# Editing a nanobody against a bacterial DUF304 domain-containing protein

Target, the DUF304 domain-containing protein: MVFMGFQTSHAKIGYSRYEFGKIFQIYSQNVYAGLFRDFSFTEINGQFFISFREEAGKTPLITVEKRRLGPDTNLFVATTPGPKGQPVEIVRSEKIDLFAERLKDEINEMRENKTHSGLRVVS

Starting nanobody, numbered sequentially along the chain: QLQLVESGGGLVQAGGSMRLSCAASGFIGTLLLGWHRQAPGKQRELVAKIRFDDTSYDDSVKGRFTISRDNTKNTVYLQMNSLKVEDTAVYYCAATRYYFGGSETYWGQGTQVTVSS

Folding the sequences together gives this model.
């Protein structure tokens, strides 16, 4: 696994195998519901983002960021687009297990709403 | 569907203090939480909002009102100090959940706050 190729030029902020696995598990659990079809890992200005997209090339539905707060402390943040396309933080936790649990719950709520809204909107 | 129930309103003298509570039927720690108010004949206006630890206040209440929350009790609070007659309004609790380019806002039924001179 080559998550660490970017360490040499910027601050050393990478995902452990455990952390990455927890995040990928959330993605994979929602593939069959048709919510996500693309999982990507992107470096921007030394920051690493994991994006869940409906399709490649579209704006991410969920973006995960890991921020370093101190020597032994990191912050996991998830964002989704708001009504005007602006990124909105929906989950924030210093603990990967709690972060993953909360993000899974939020995505489940989003999936249920999409199903009901899709039935009611224009079709 | 998230349900919100306000309490703590009533009659209070100008200069006094009052604390509003809003009990939610589910977890609020991931939501944008707010207090709004509507005075007779006026439009509903945002008073205060909180998301995680980030708070914001209308200029008319800064330094007098404090929004806070307790995620373990699924409750959001509005502490109102140095109350003025113009703070008289129905106060509404609101919670907003964001959904892939959209949002949904849940409202309480409101609680009356009356500030007498």

All structures and binding outcomes here are predictions from modelled interfaces, not measurements.

## The CDR3 loop and its aromatic neighbour

Step 1 changed the binder's Phe52 to Val, Tyr98 to Ser and Phe100 to Leu. Predicted affinity fell sharply, and no reliable bound pose emerged. Phe52 had lain against the target's Glu89–Arg92 strand, Tyr98 against its Pro83 and Val88, and Phe100 against its Leu35, Leu61, Ile62 and Met110. Losing three rings probably removed much of the nonpolar packing, though their shares could not be separated. The starting design remained the parent, the best design so far and the base for further edits.

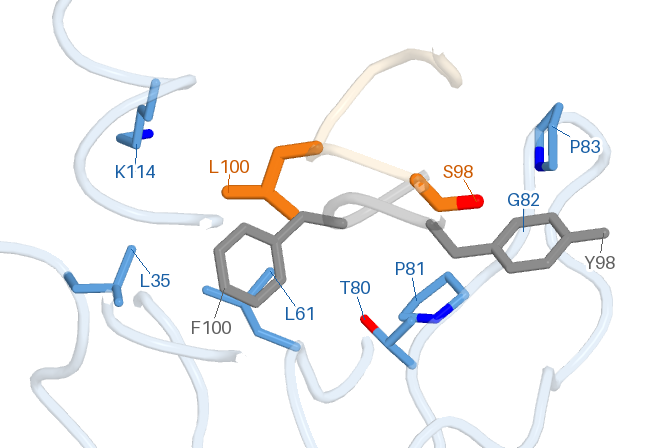
Phe100 to Leu and Tyr98 to Ser overlaid on the parent's pose, with old side chains gray, new ones orange, and target residues including Leu35, Leu61 and Pro83 blue. In every panel, a dashed line is a polar contact in that particular model; the text counts only contacts that most of the models share.

Step 2, Tyr99 to Ser with Gly102 to Asp, was predicted to improve binding and became the parent. Ser99 still packed against target Met110 but gave up the tyrosine's packing and hydrogen bond with target Asn113. Asp102, like the glycine, only grazed target Pro81–Pro83. Meanwhile, binder Thr30 gained contact with target Ile90, and Phe100 gained a backbone hydrogen bond to target Thr80 and packing against target Lys114. A smaller residue at 99 may have let CDR3 settle better, but neither edit was tested alone.

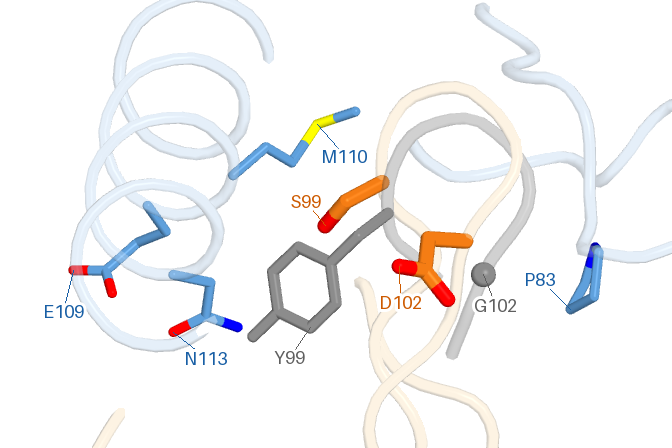
Tyr99 to Ser and Gly102 to Asp, with target Pro83, Met110 and Asn113.

In step 3, Phe100 to Leu alone was predicted to impair binding severely, leaving no dependable pose, and was dropped. The ring had met a hydrophobic patch spanning the target's loop residue Leu35, strand residues Leu61 and Ile62, and helical Met110. Leucine is also hydrophobic, so the patch seemed to need phenylalanine's size or flat shape as well.

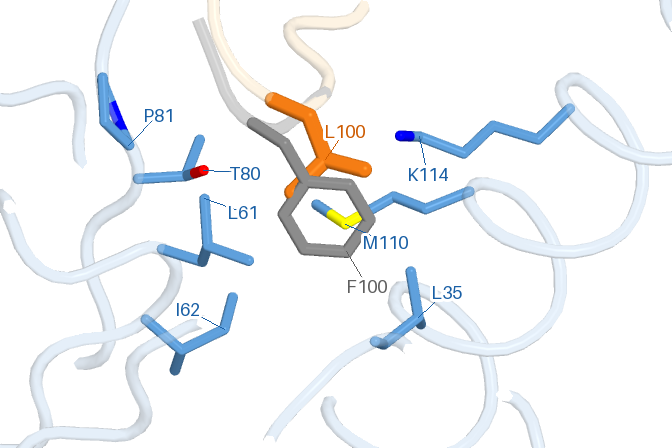
Phe100 to Leu, with target Leu35, Leu61, Ile62 and Met110.

Step 4 paired Arg97 to Leu with Phe100 to Val. Predicted affinity fell steeply, and the parent stayed. The variant could not be placed with confidence. Leucine could not reproduce Arg97's salt bridge to target Glu106, and valine offered the hydrophobic patch even less bulk than leucine had, so both edits may have contributed.

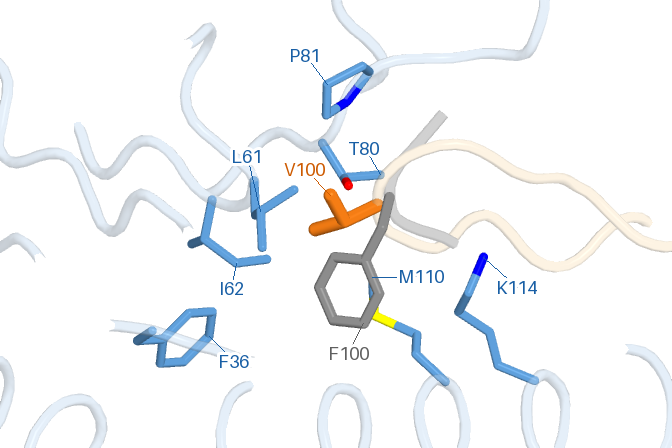
Phe100 to Val overlaid on the parent's pose, with target Leu61, Ile62 and Met110.

Step 5, Asp102 to Val, left predicted affinity essentially unchanged, so Asp102 was retained. Both residues merely brushed target Pro81 and Pro83. That an acidic and a nonpolar side chain fared alike suggested a peripheral position where charge mattered little.

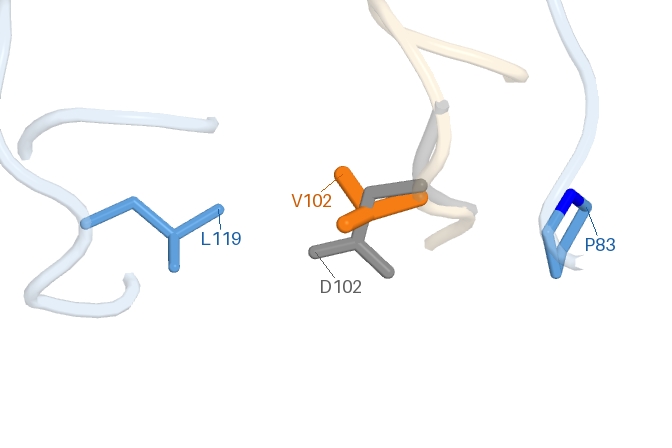
Asp102 to Val, with target Pro83 and Leu119.

Step 6 changed Arg97 to Phe and Ser103 to Phe, which was predicted to impair binding greatly. No credible pose was found, and neither edit was kept. An uncharged ring replaced the arginine facing target Glu106 and Glu109, while another may have crowded target Pro83, where the small serine had rested.

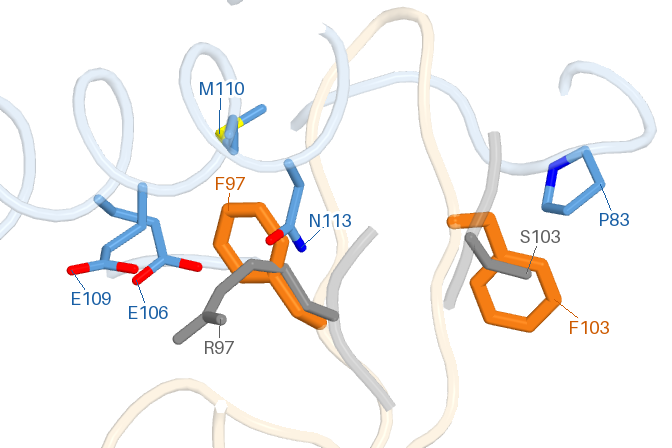
Arg97 to Phe and Ser103 to Phe overlaid on the parent's pose, with target Pro83, Glu106 and Glu109.

With Phe100 to Ile and Gly101 to Asn in step 7, predicted affinity fell far below the parent's, and the pose became uncertain. Gly101 had formed a backbone-to-backbone hydrogen bond with target Pro81. Glycine allows conformations that other residues resist, so asparagine may have disturbed that bond, although losing the Phe100 ring could have been enough. Both edits were discarded.

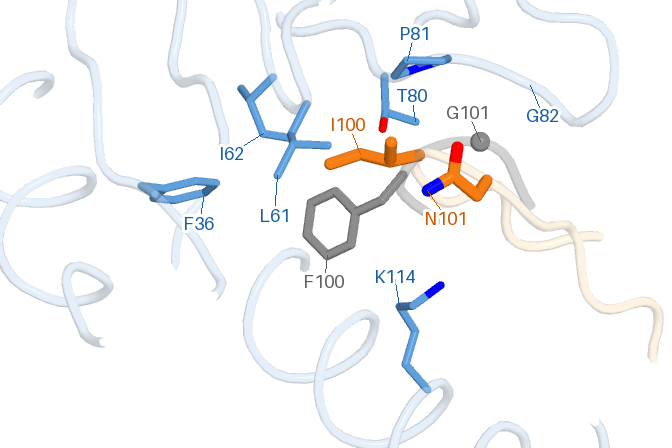
Phe100 to Ile and Gly101 to Asn overlaid on the parent's pose, with target Leu61, Ile62 and Pro81.

## The target's strand and acidic helix

Step 8 changed Arg51 to His in CDR2. Predicted affinity rose, and this variant became the parent. Arginine had only skimmed target Val88 and Glu89, whereas histidine packed against Glu89 and hydrogen-bonded to its backbone. The compact ring apparently fitted this strand better than a long, flexible side chain, even though binder Phe100 lost its packing against target Lys114.

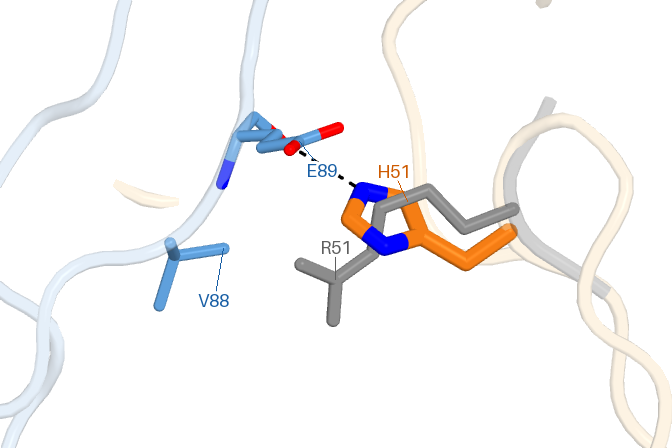
Arg51 to His, with target Val88 and Glu89.

Step 9 combined Phe27 to Ile in CDR1 with Arg97 to Lys. The pair was predicted to impair binding heavily and was set aside. Phe27 had leaned on target Arg102, but isoleucine found no lasting contact. In this parent, Arg97 formed salt bridges with target Glu106 and Glu109 and packed against Glu109 and Met110, while lysine engaged only Glu109. Its single amine probably could not span the helix's acids as arginine's broad guanidinium group had, though the loss at 27 may also have mattered.

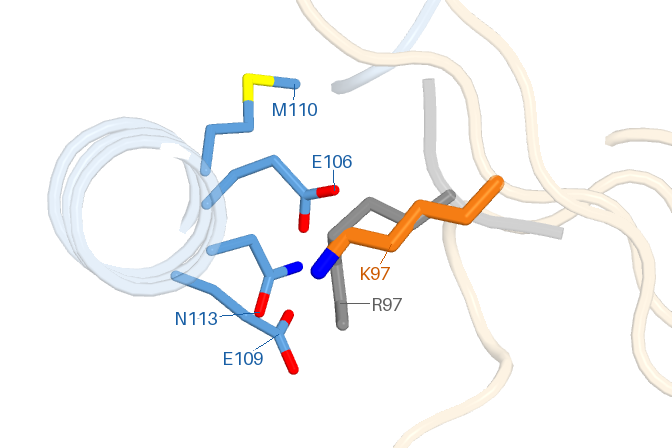
Arg97 to Lys, with target Glu106, Glu109 and Met110.

Step 10 tried Arg97 to Ile alone. Predicted affinity fell drastically, with no trustworthy pose, so arginine stayed. Isoleucine could in principle pack against target Met110, but it had no charge to offer the glutamates. Nonpolar bulk appeared to be a poor substitute for those salt bridges.

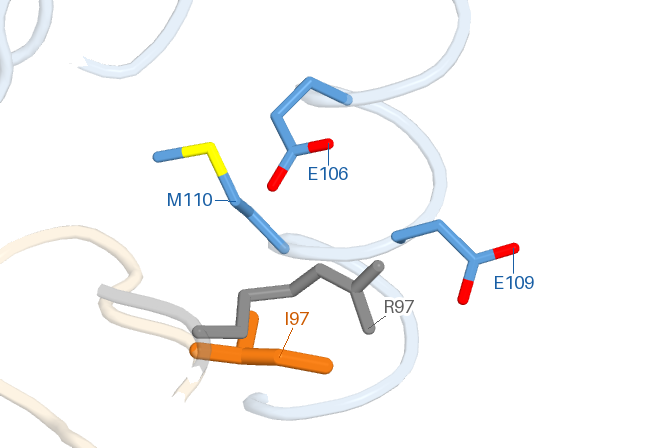
Arg97 to Ile overlaid on the parent's pose, with target Glu106, Glu109 and Met110.

## CDR3 and the CDR1 flank

Step 11 changed Thr30 to Asn, Ser99 to Tyr and Asp102 to Gly. Predicted affinity fell, and the parent was kept. Asn30 preserved the hydrogen bond to target Glu106 and added one to the backbone of target Ile90, but lost threonine's packing against both. Tyr99 regained its hydrogen bond to target Asn113. The added bonds thus brought no net benefit. Since the edits at 99 and 102 reversed step 2, the decline could not be pinned on Asn30.

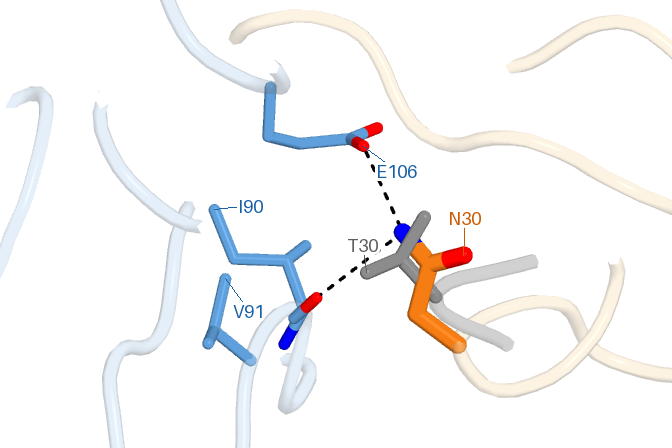
Thr30 to Asn, with target Ile90, Val91 and Glu106.

In step 12, Phe100 to Tyr, Gly101 to Glu and Glu104 to Gln were together predicted to impair binding severely. The pose was unresolved, and none was carried forward. Tyrosine would bring a hydroxyl to the hydrophobic patch, and glutamate would add bulk and charge beside target Pro81. Binder Glu104 had hydrogen-bonded to target Asn113, so each edit altered an existing point of contact.

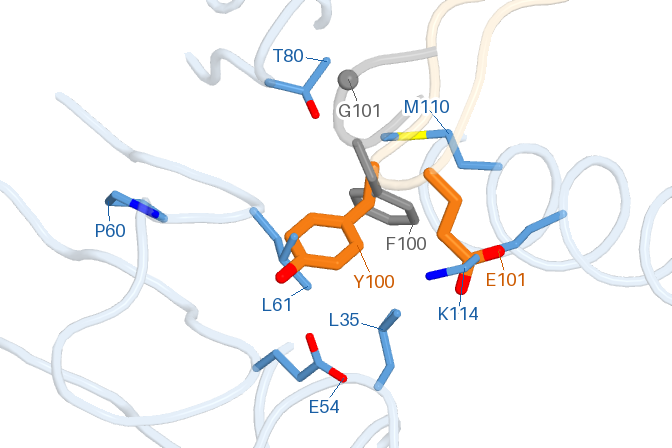
Phe100 to Tyr and Gly101 to Glu overlaid on the parent's pose, with target Leu35, Leu61 and Thr80.

Step 13, Arg97 to Thr, brought a large fall in predicted affinity and was rejected. No convincing complex was modelled. Threonine is polar but short and neutral, which suggested that pairing with target Glu106 and Glu109 took reach and positive charge.

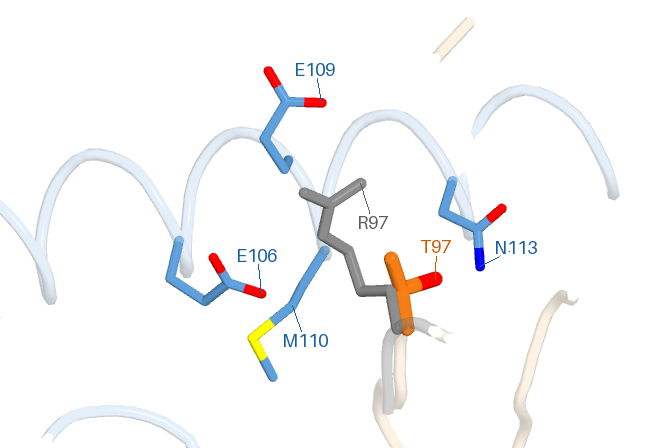
Arg97 to Thr overlaid on the parent's pose, with target Glu106, Glu109 and Met110.

Step 14 changed Phe100 to His and Glu104 to Tyr. Predicted affinity fell sharply, the binder's placement was uncertain, and the parent stood. Histidine kept a flat ring, but a smaller, more polar one that probably suited target Leu61, Ile62 and Met110 poorly. Tyr104 may also have disrupted the hydrogen bond to target Asn113.

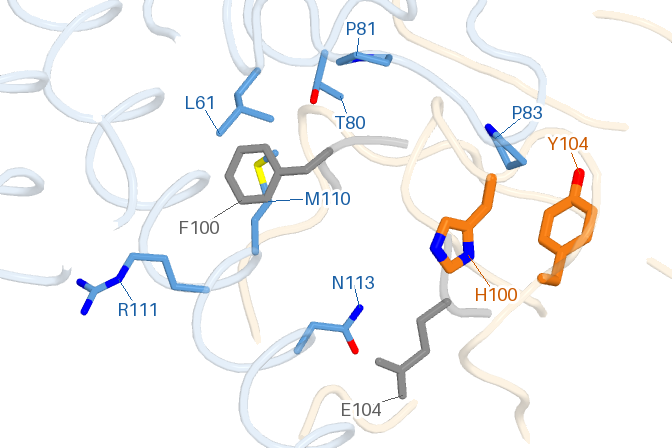
Phe100 to His and Glu104 to Tyr overlaid on the parent's pose, with target Leu61, Met110 and Asn113.

Thr30 to Tyr, Arg97 to Lys and Gly101 to Phe made up step 15, which was predicted to impair binding greatly and was not kept. Large rings replaced small residues beside target Ile90 and Pro81, and lysine had already covered less of the helix in step 9. Crowding and a lost salt bridge were both plausible, but there was no reliable pose to confirm either.

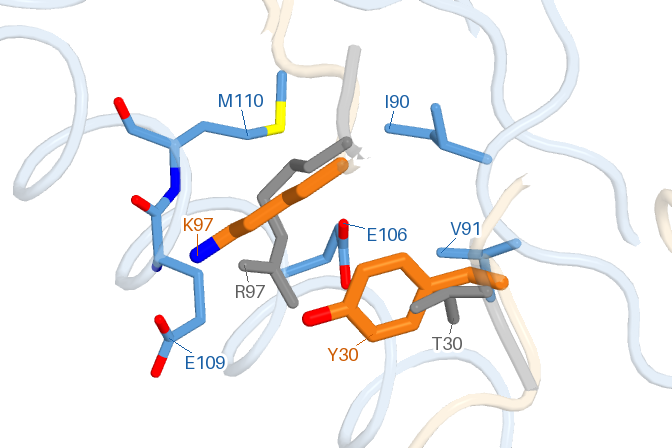
Arg97 to Lys and Thr30 to Tyr overlaid on the parent's pose, with target Ile90, Glu106 and Glu109.

Step 16 changed Phe27 to Tyr, Ser99 to Thr and Glu104 to Gln. The combination was predicted to improve binding and became the parent. Tyr27 still lay against target Arg102 and Thr99 against target Met110, while Gln104 lost the hydrogen bond to target Asn113 and only grazed target Ser117. These contacts did not explain the gain. They did show that the bond from 104 was dispensable here, making the edits at 100 and 101 the likelier causes in step 12.

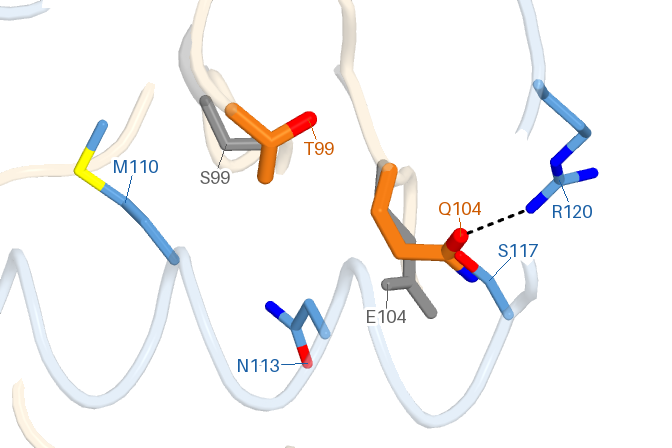
Ser99 to Thr and Glu104 to Gln, with target Met110, Asn113 and Ser117.

## The target surface from Pro81 to Arg92

After Tyr98 to Ala and Gly101 to Ser in step 17, predicted affinity fell steeply, with no well-defined pose, and both were dropped. Alanine removed the ring that had covered target Pro83 and Val88, while serine may have shifted the backbone bonded to target Pro81. Neither position was ever edited alone, so their separate importance remained an inference.

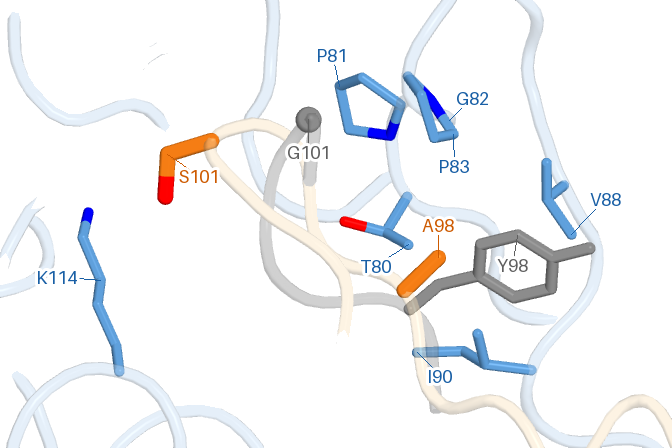
Tyr98 to Ala and Gly101 to Ser overlaid on the parent's pose, with target Pro81, Pro83 and Val88.

Step 18, His51 to Arg with Phe52 to Tyr, was predicted to impair binding heavily, leaving the parent in place. Arg51 kept the hydrogen bond to the backbone of target Glu89 but lost the packing. Phe52 had covered target Glu89 through Arg92, whereas Tyr52 hydrogen-bonded to the backbones of Ile90 and Arg92 and packed only against Arg92. Binder Thr30 also lost its packing against target Glu106. The new polar bonds apparently did not repay the lost packing, though reversing step 8 probably contributed too.

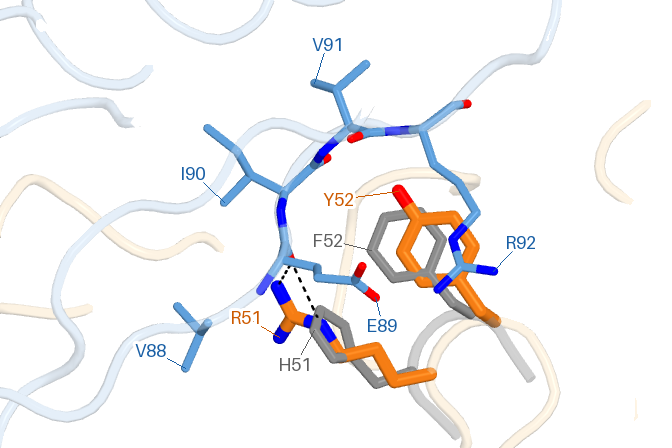
Phe52 to Tyr and His51 to Arg, with target Val88 through Arg92.

## The interface as a whole

The best design came from step 16, with predicted affinity far above the start's. Its net edits were Phe27 to Tyr, Arg51 to His, Tyr99 to Thr, Gly102 to Asp and Glu104 to Gln.

Final nanobody: QLQLVESGGGLVQAGGSMRLSCAASGYIGTLLLGWHRQAPGKQRELVAKIHFDDTSYDDSVKGRFTISRDNTKNTVYLQMNSLKVEDTAVYYCAATRYTFGDSQTYWGQGTQVTVSS

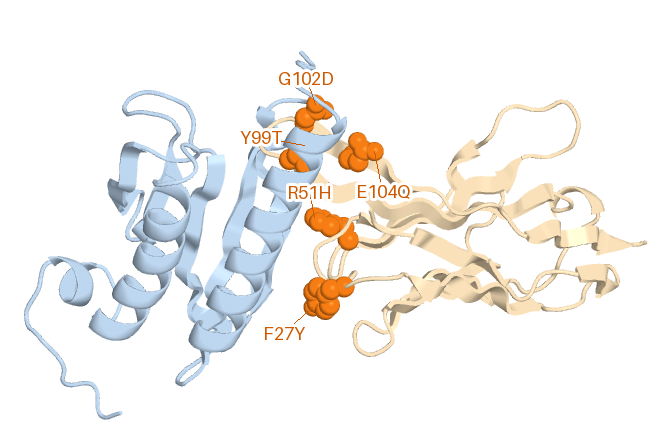
The final complex, with the target pale blue, the binder pale orange and side chains that differ from the start as orange spheres.

The predictions most clearly favored two binder anchors, each supported by single edits: phenylalanine at 100 for the target's Leu35, Leu61, Ile62 and Met110 patch, and arginine at 97 for its helical Glu106 and Glu109. A single edit also favored histidine over arginine at 51, beside target Glu89. Combined edits gave less direct support for a nonpolar ring at 52 along the target's strand, tyrosine at 98 over its Pro83 and Val88, glycine at 101 against its Pro81, and an aromatic residue at 27 on its Arg102.

Around that core, the better-predicted designs kept threonine at 30 and a small hydroxyl side chain at 99, while 102 and 104 tolerated some change. The predictions argued against shrinking Phe100 or making it polar, neutralizing Arg97, adding a side chain at 101, or trading close packing for extra hydrogen bonds.